Mutating a minibinder against peroxynitrite isomerase 1

The target is peroxynitrite isomerase 1, from the Terrabacteria group.

Target sequence: MDENSTLSPAHSDAAASSSANTPPLPYVPSALAPFAGLWRGEGEGAYPTIDDFAYTEEIEFAPTGKPFLAYRSRTREAGSGRPLHSESGFLRLVGEDEAELLVAQPTGFTEIHRGQVREGTIELSMVVLSASPDAKPVHSIRRQLSVRGGDLTYDLWMAHDLTPLTHHLHGHLRRD

Starting binder: MSELEIVNLQIKIVKMLIVILIEMLRKLLESGDNSPAAQKLIDEIRAMMDKLAAILYELRPRRYEVRREIARRRQQQ

Computed backbone of the complex, before any changes:
Amino acid sequence: MDENSTLSPAHSDAAASSSANTPPLPYVPSALAPFAGLWRGEGEGAYPTIDDFAYTEEIEFAPTGKPFLAYRSRTREAGSGRPLHSESGFLRLVGEDEAELLVAQPTGFTEIHRGQVREGTIELSMVVLSASPDAKPVHSIRRQLSVRGGDLTYDLWMAHDLTPLTHHLHGHLRRD
Amino acid sequence: MSELEIVNLQIKIVKMLIVILIEMLRKLLESGDNSPAAQKLIDEIRAMMDKLAAILYELRPRRYEVRREIARRRQQQ
Repeated sequence: MDENSTLSPAHSDAAASSSANTPPLPYVPSALAPFAGLWRGEGEGAYPTIDDFAYTEEIEFAPTGKPFLAYRSRTREAGSGRPLHSESGFLRLVGEDEAELLVAQPTGFTEIHRGQVREGTIELSMVVLSASPDAKPVHSIRRQLSVRGGDLTYDLWMAHDLTPLTHHLHGHLRRD
Repeated sequence: MSELEIVNLQIKIVKMLIVILIEMLRKLLESGDNSPAAQKLIDEIRAMMDKLAAILYELRPRRYEVRREIARRRQQQ
């Protein structure tokens, strides 16, 4: 505990009185730390079977003090501000460089996405879906999220019904 | 014709082609034809849709750049 004590006096007492000092913010694994926080911005959607649309979005990855972040997202129609879509869940580490995004959607779907975390980028593929029996099937989803500086960007691809894996959503948010 | 109008038309055309191919694929799948010839045609339609989906993805960043340039020019007024 004495390394660099002359250069970093703020770290002089990590063992004896950590509970007596102002505690740090809740623990976040270093691999997930770039994503933590509240993000606000805009996105656009497209798909071969629907008209293009634009939206505003809030995304939160809230620290929990454990090796996962609480996730939620809400979108609103551009212009009117009318609510469009929401989802919530958890972003968790599975291994040192592997993550899962667990998602519950109010429209009756639950999803598990799994993939790699590297240098502020997460690339995920859907590995589990539970869905309403009457819905047209979602066969696959791929997501990529990237944090660079104070910017969060994401892309989502979807294979739905007979449409192959096709780019669907793009978002660009700034840290609030 | 503006650059934004051209890109938007390209996106529209690619979407229409994908929808047409979906309709063709649906009819083939509903026909119950399990012959090797039918399966080959199904594979060709799916491959074509994959290529069109890739083109659609390449067109979206282009549209974003065009919109950003228009907004930048308006800020300079």

All structures and outcomes here come from computer prediction, and none has been tested in the laboratory.

1. Q: In the binder's second helix, Ala53 rests on the target's Thr166, Tyr57 lies against Trp157 and His167, and Arg60 hydrogen-bonds to His167 and the backbone of Glu44 and His168. What does A53H/Y57W/R60Q do? A: It is a far poorer predicted binder, so the starting design remains the running best. No reliable placement on the target emerges, and this candidate alone cannot show which mutation is responsible.

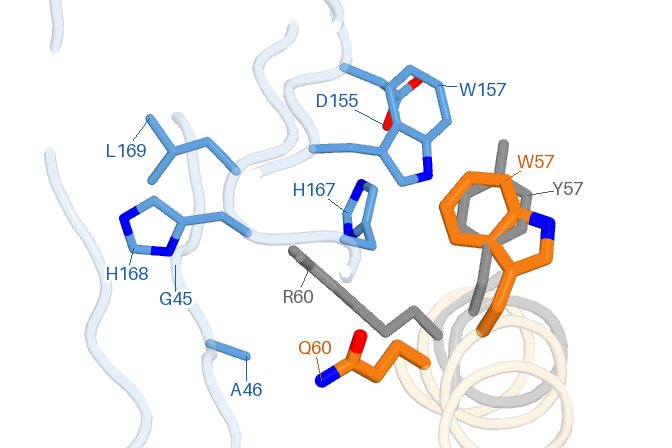
R60Q and Y57W near the target's Ala46, Trp157 and His167, with old side chains in gray, new ones in orange and target residues in blue. Dashes in these pictures mark polar contacts in a single prediction; a bond that most other predictions lack is treated as absent in the text.

2. Q: Besides making hydrogen bonds, the binder's Arg60 leans on the target's Glu44, Ala46 and His167. How does R60K fare? A: Computed binding goes up, and this becomes the running best. Lys60 keeps the contact with Ala46 and the hydrogen bond to His167, while its backbone partners become Ala46 and His167. Lysine's compact charged tip may fit between these target strands more easily than arginine's broad one.

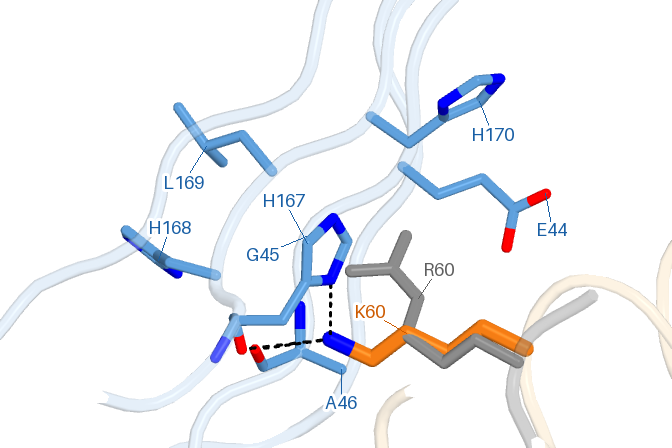
R60K beside the target's Glu44, Ala46, His167 and His168.

3. Q: The binder's Ala53 sits against Thr166, on a target strand. What follows from A53D? A: The predicted loss is large, and the mutation is dropped. The binder no longer takes up a dependable position. A spot that suits a methyl group probably has little room for a carboxylate, which is also costly to shield from water.

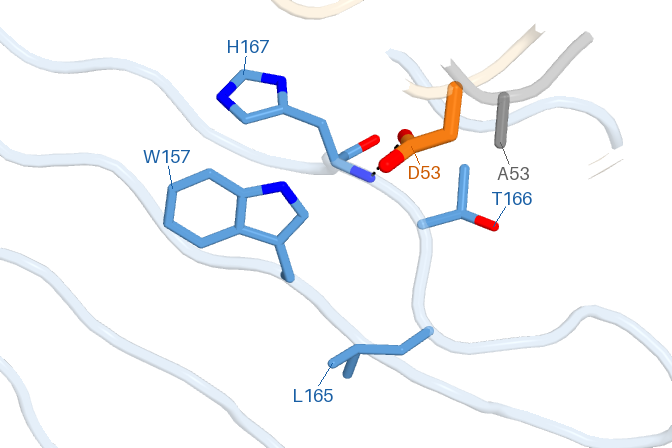
A53D near the target's Thr166 and His167.

4. Q: The binder's Leu25, in the first helix, touches the target's Leu162, Lys60 hydrogen-bonds to Ala46 and His167, and Arg67 forms a salt bridge with Glu44. Does L25M/K60Q/R67Q help or hurt? A: It is expected to be a weaker binder and is set aside. Met25 only grazes Leu162, Gln60 meets His167 without the hydrogen bonds, and Gln67 scarcely reaches Glu44. All three sites loosen, so the blame may be shared.

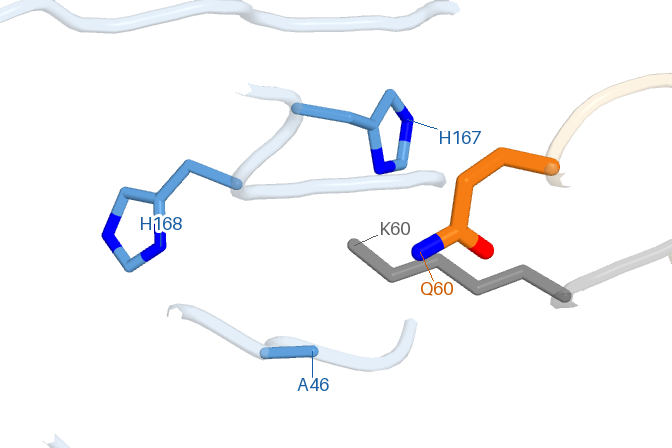
K60Q with the target's Ala46, His167 and His168.

5. Q: The binder's Met49, in the second helix, lies against Pro164 in a target loop. What is the effect of M49F? A: Computed binding goes down, so methionine stays. Phe49 reaches the target's Thr163 and Thr166 as well as Pro164, but the binder's Ala53 loses its contact with Thr166. The rigid ring may prop the helix away from a surface that flexible methionine lets it approach.

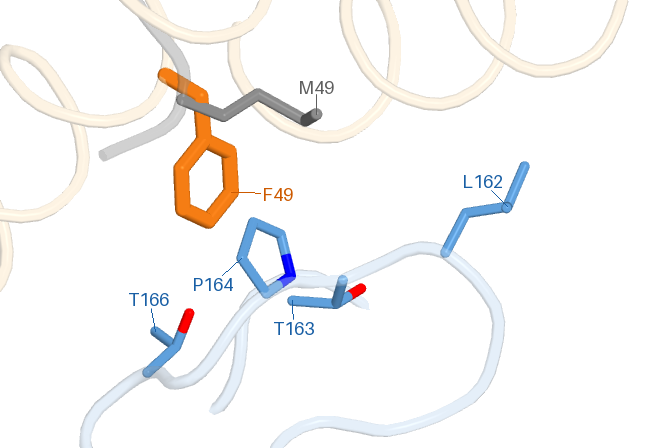
M49F beside the target's Thr163, Pro164 and Thr166.

6. Q: The binder's Tyr57 lies across the target's Trp157 and His167. What happens with Y57W alone? A: It is predicted to be tolerated, with no real change, and the running best keeps tyrosine. Trp57 holds both contacts and adds the target's Asp155. However, the binder's Lys60 loses its bond to the Ala46 backbone, and its Arg63 loses a salt bridge with Glu44. These changes may cancel out.

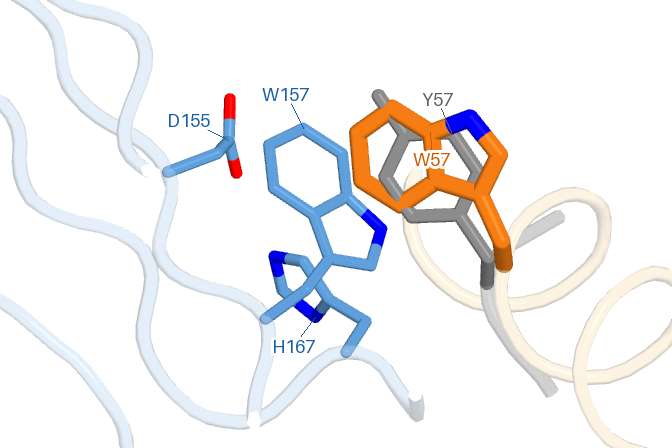
Y57W against the target's Asp155, Trp157 and His167.

7. Q: With the binder's Ala53 still resting on the target's Thr166, how does A53H do by itself? A: It is predicted to be severely damaging and is discarded. The binder shifts, putting His53 against the target's Pro48 and Pro164. The binder's Leu56 gains Pro48, but Ile22, Leu29 and Met49 lose contacts with the target loop from Leu162 to Pro164, and Arg26 comes near the target's like-charged Lys136. Together with the aspartate result, this suggests that position 53 must stay small. A53H could also account for the predicted loss in candidate 1.

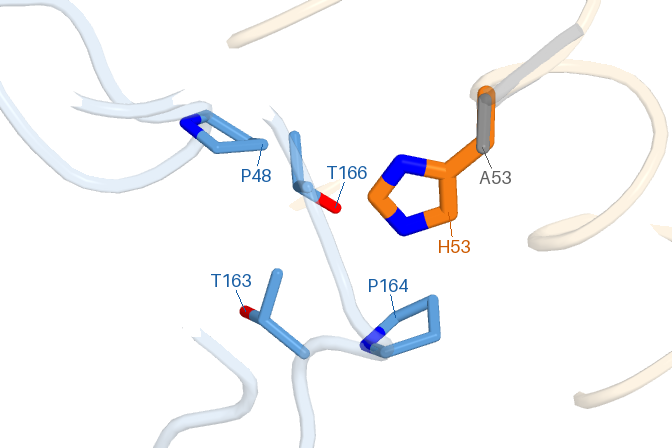
A53H, with the old binder overlaid on the new pose, near the target's Pro48, Pro164 and Thr166.

8. Q: In the first helix, the binder's Arg26 forms a salt bridge with the target's Asp161 and leans on Leu162. What comes of R26F? A: The candidate is a poorer predicted binder and is not kept. Phe26 still touches Leu162, but the salt bridge is gone, as is the contact between the binder's Leu29 and Leu162. A bulky nonpolar ring may be an awkward neighbor for the acidic Asp161.

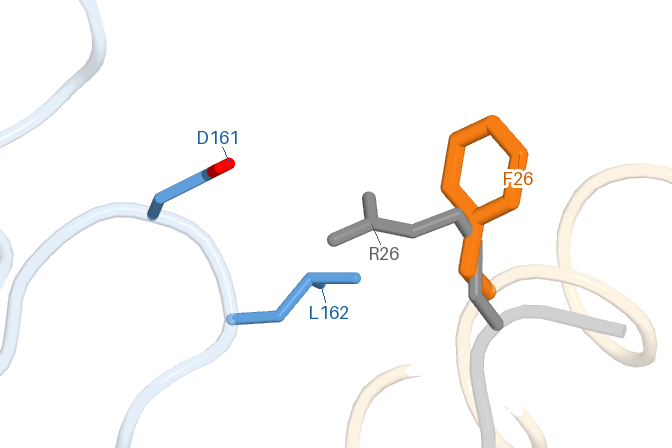
R26F next to the target's Asp161 and Leu162.

9. Q: The binder's Lys60 hydrogen-bonds to the target's His167 and to the backbone of Ala46 and His167. What does K60D bring? A: It brings a predicted loss, and lysine is retained. Asp60 makes only glancing contact with His167. The binder's Lys15 also loses its bond to the Ile50 backbone, and Arg63 its salt bridge with Glu44. Aspartate is short and cannot donate hydrogen bonds to backbone carbonyls, and here nothing appears to take over that job.

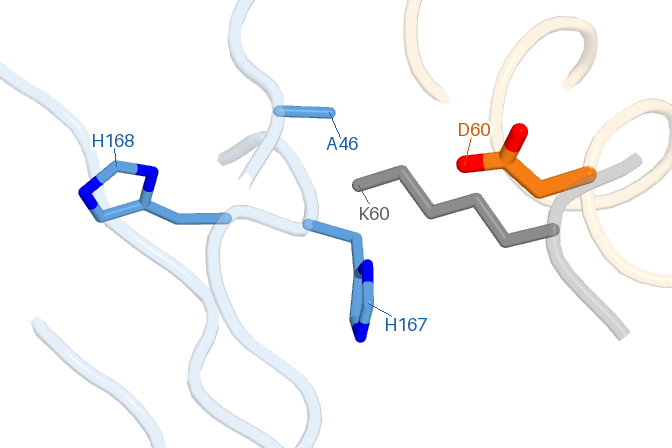
K60D near the target's Ala46, His167 and His168.

10. Q: The binder's Arg26 still pairs with the target's Asp161 and touches Leu162. How does R26S compare? A: Computed binding is about level, so arginine stays. Ser26 hardly reaches Leu162, and both the salt bridge and the contact made by the binder's Leu29 disappear, just as with phenylalanine. Those contacts therefore seem dispensable, and the predicted loss with R26F more likely reflects the ring itself.

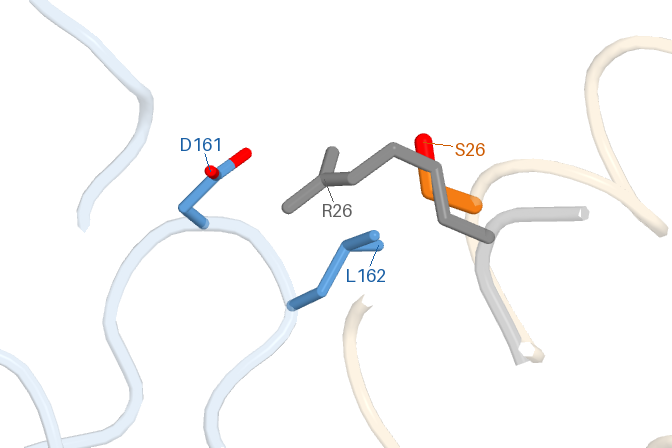
R26S next to the target's Asp161 and Leu162.

11. Q: The binder's Ile22, in the first helix, nestles against the target's Leu162 and Thr163. What difference does I22M make? A: It makes essentially none to predicted binding and is not carried forward. Met22 keeps both contacts and extends to Thr49 on another target loop. Either nonpolar side chain seems to cover this patch adequately.

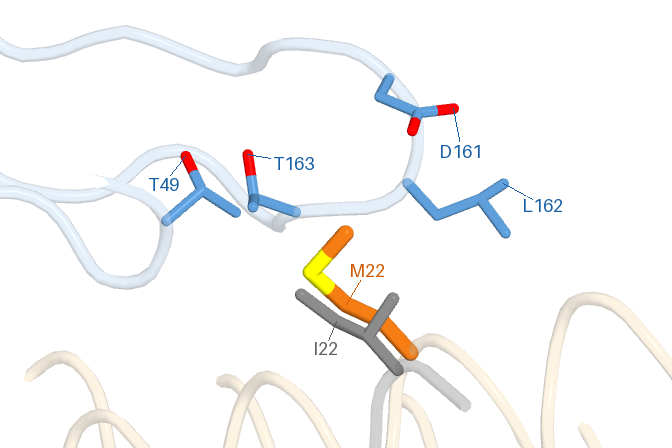
I22M among the target's Thr49, Leu162 and Thr163.

12. Q: The binder's Pro61 lies within the second helix and has no lasting contact with the target. What does P61M do? A: It is predicted to be advantageous and becomes the running best. Met61 and the binder's Tyr64 both now touch the target's His170, and the binder's Leu56 meets Pro48, although Arg63 loses its salt bridge with Glu44. Proline lacks the backbone NH that a helix needs for regular hydrogen bonding, so replacing it may let this stretch settle against the target.

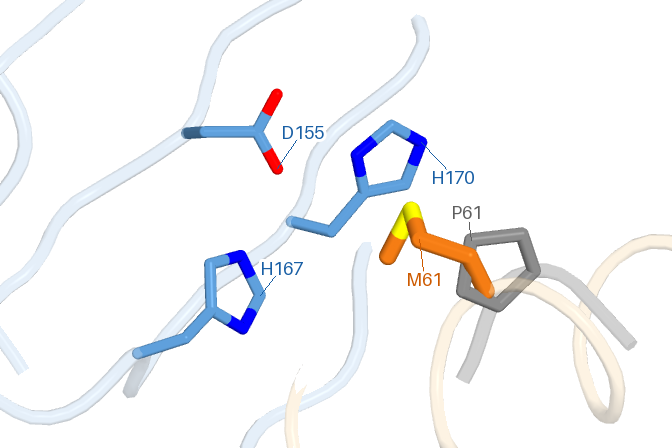
P61M near the target's Asp155, His167 and His170.

13. Q: In this background the binder's Tyr57 still covers the target's Trp157 and His167. How does Y57R fare? A: Predicted binding holds steady, and tyrosine remains. Arg57 gives up Trp157 but forms a salt bridge with the target's Asp155 and a hydrogen bond to His167. With both aromatic and acidic partners nearby, this site apparently accepts either a large ring or a long positive side chain.

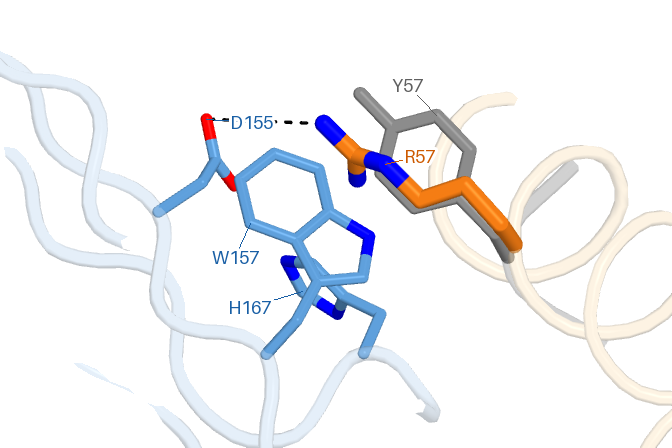
Y57R with the target's Asp155, Trp157 and His167.

14. Q: Further along the second helix, the binder's Tyr64 rests on the target's His170 and hydrogen-bonds to His172. What results from Y64I? A: The result is a predicted gain, and isoleucine joins the running best. Ile64 keeps the His170 contact and gives up the hydrogen bond, so the contacts alone do not explain the improvement. A more compact nonpolar side chain may simply sit more comfortably on this strand.

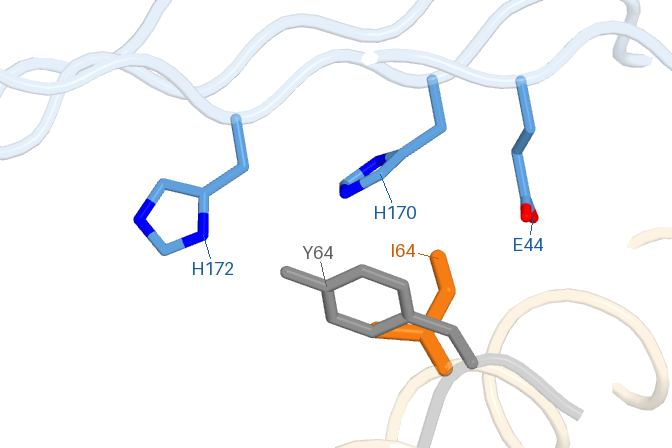
Y64I beside the target's Glu44, His170 and His172.

15. Q: The binder's Leu25 touches the target's Leu162, Arg63 forms a salt bridge with Asp52, and Arg68 just brushes His172. What is the outcome of L25F/R63N/R68S? A: Computed binding goes down, and none of these mutations is kept. Phe25 still meets Leu162, but Asn63 and Ser68 have no persistent partner. The binder's Lys60 also lets go of Ala46, and Lys15 of the Ile50 backbone. Removing positive charge near an acidic target loop is a plausible cause, though no mutation is isolated.

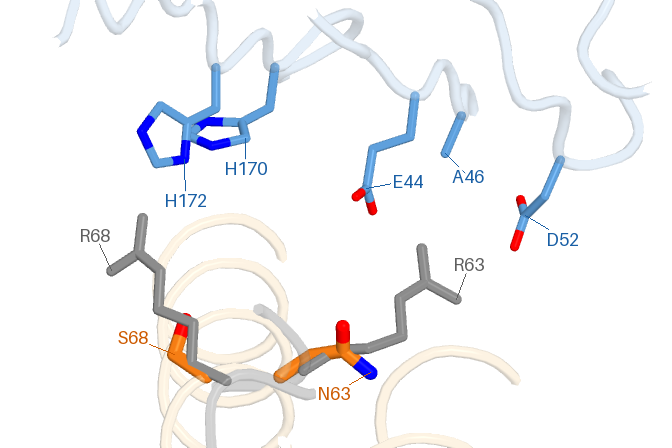
R63N and R68S near the target's Glu44, Asp52 and His172.

16. Q: The binder's Ile13, in the first helix, makes no regular target contact, Leu56 lightly touches the target's Pro48 and Thr166, and Lys60 hydrogen-bonds to Ala46 and His167. What does I13T/L56W/K60V do? A: It is a better predicted binder and becomes the running best. Trp56 spreads across the target's Ala46, Tyr47, Pro48, Thr166 and His167, and hydrogen-bonds to the His167 backbone. Val60 only skims His167, and Thr13 still has no steady partner. The binder's Ile64 gains Glu44, while Lys15 loses its salt bridge with Asp52 and Val19 leaves Pro48. Tryptophan may take over lysine's anchoring role, which would explain why lysine can be spared here, but the mutations are not tested separately.

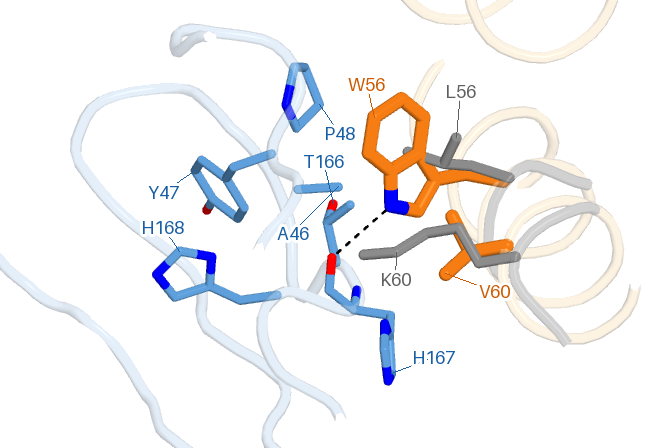
L56W and K60V among the target's Ala46, Tyr47, Pro48, Thr166 and His167.

Candidate 16 is the best overall, with a confidently modelled interface and far better predicted binding than the start. It carries I13T/L56W/R60V/P61M/Y64I, with position 60 passing through lysine on the way.

Final binder: MSELEIVNLQIKTVKMLIVILIEMLRKLLESGDNSPAAQKLIDEIRAMMDKLAAIWYELVMRRIEVRREIARRRQQQ

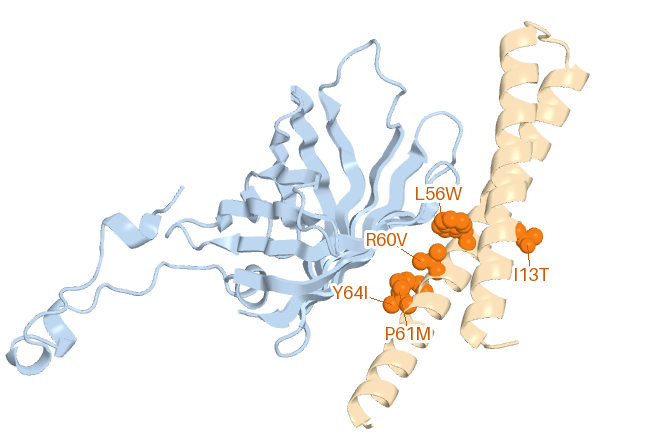
The whole final complex, with the target in pale blue, the binder in pale orange and side chains that differ from the start as orange spheres.

The predictions favor a second helix that lies close to the target's strands, with a small alanine at binder position 53 and methionine rather than phenylalanine at 49. They also favor an anchor reaching the target's Ala46 and the His167 backbone, supplied by Lys60 or, in the best design, by Trp56 alongside Val60. Binder position 57 accepts tyrosine, tryptophan or arginine against His167. Methionine is preferred to proline at 61, although its own target contact does not persist in the final model, and isoleucine is preferred to tyrosine at 64, over His170.

Around this core, the modelled interface uses the binder's nonpolar Ile22, Leu25 and Leu29 on the target's Leu162, and its Lys15 and Ile18 on Pro48. The binder's Arg63 and Arg67 pair with the target's Asp52 and Glu44 and look worth keeping, though they are changed only alongside other mutations. The salt bridge from Arg26 appears optional.

Above all, the predictions argue against histidine or aspartate at binder position 53, and less strongly against phenylalanine at 26 or 49 and aspartate at 60. Extra contacts alone do not ensure a predicted gain, especially when a larger side chain displaces its neighbors.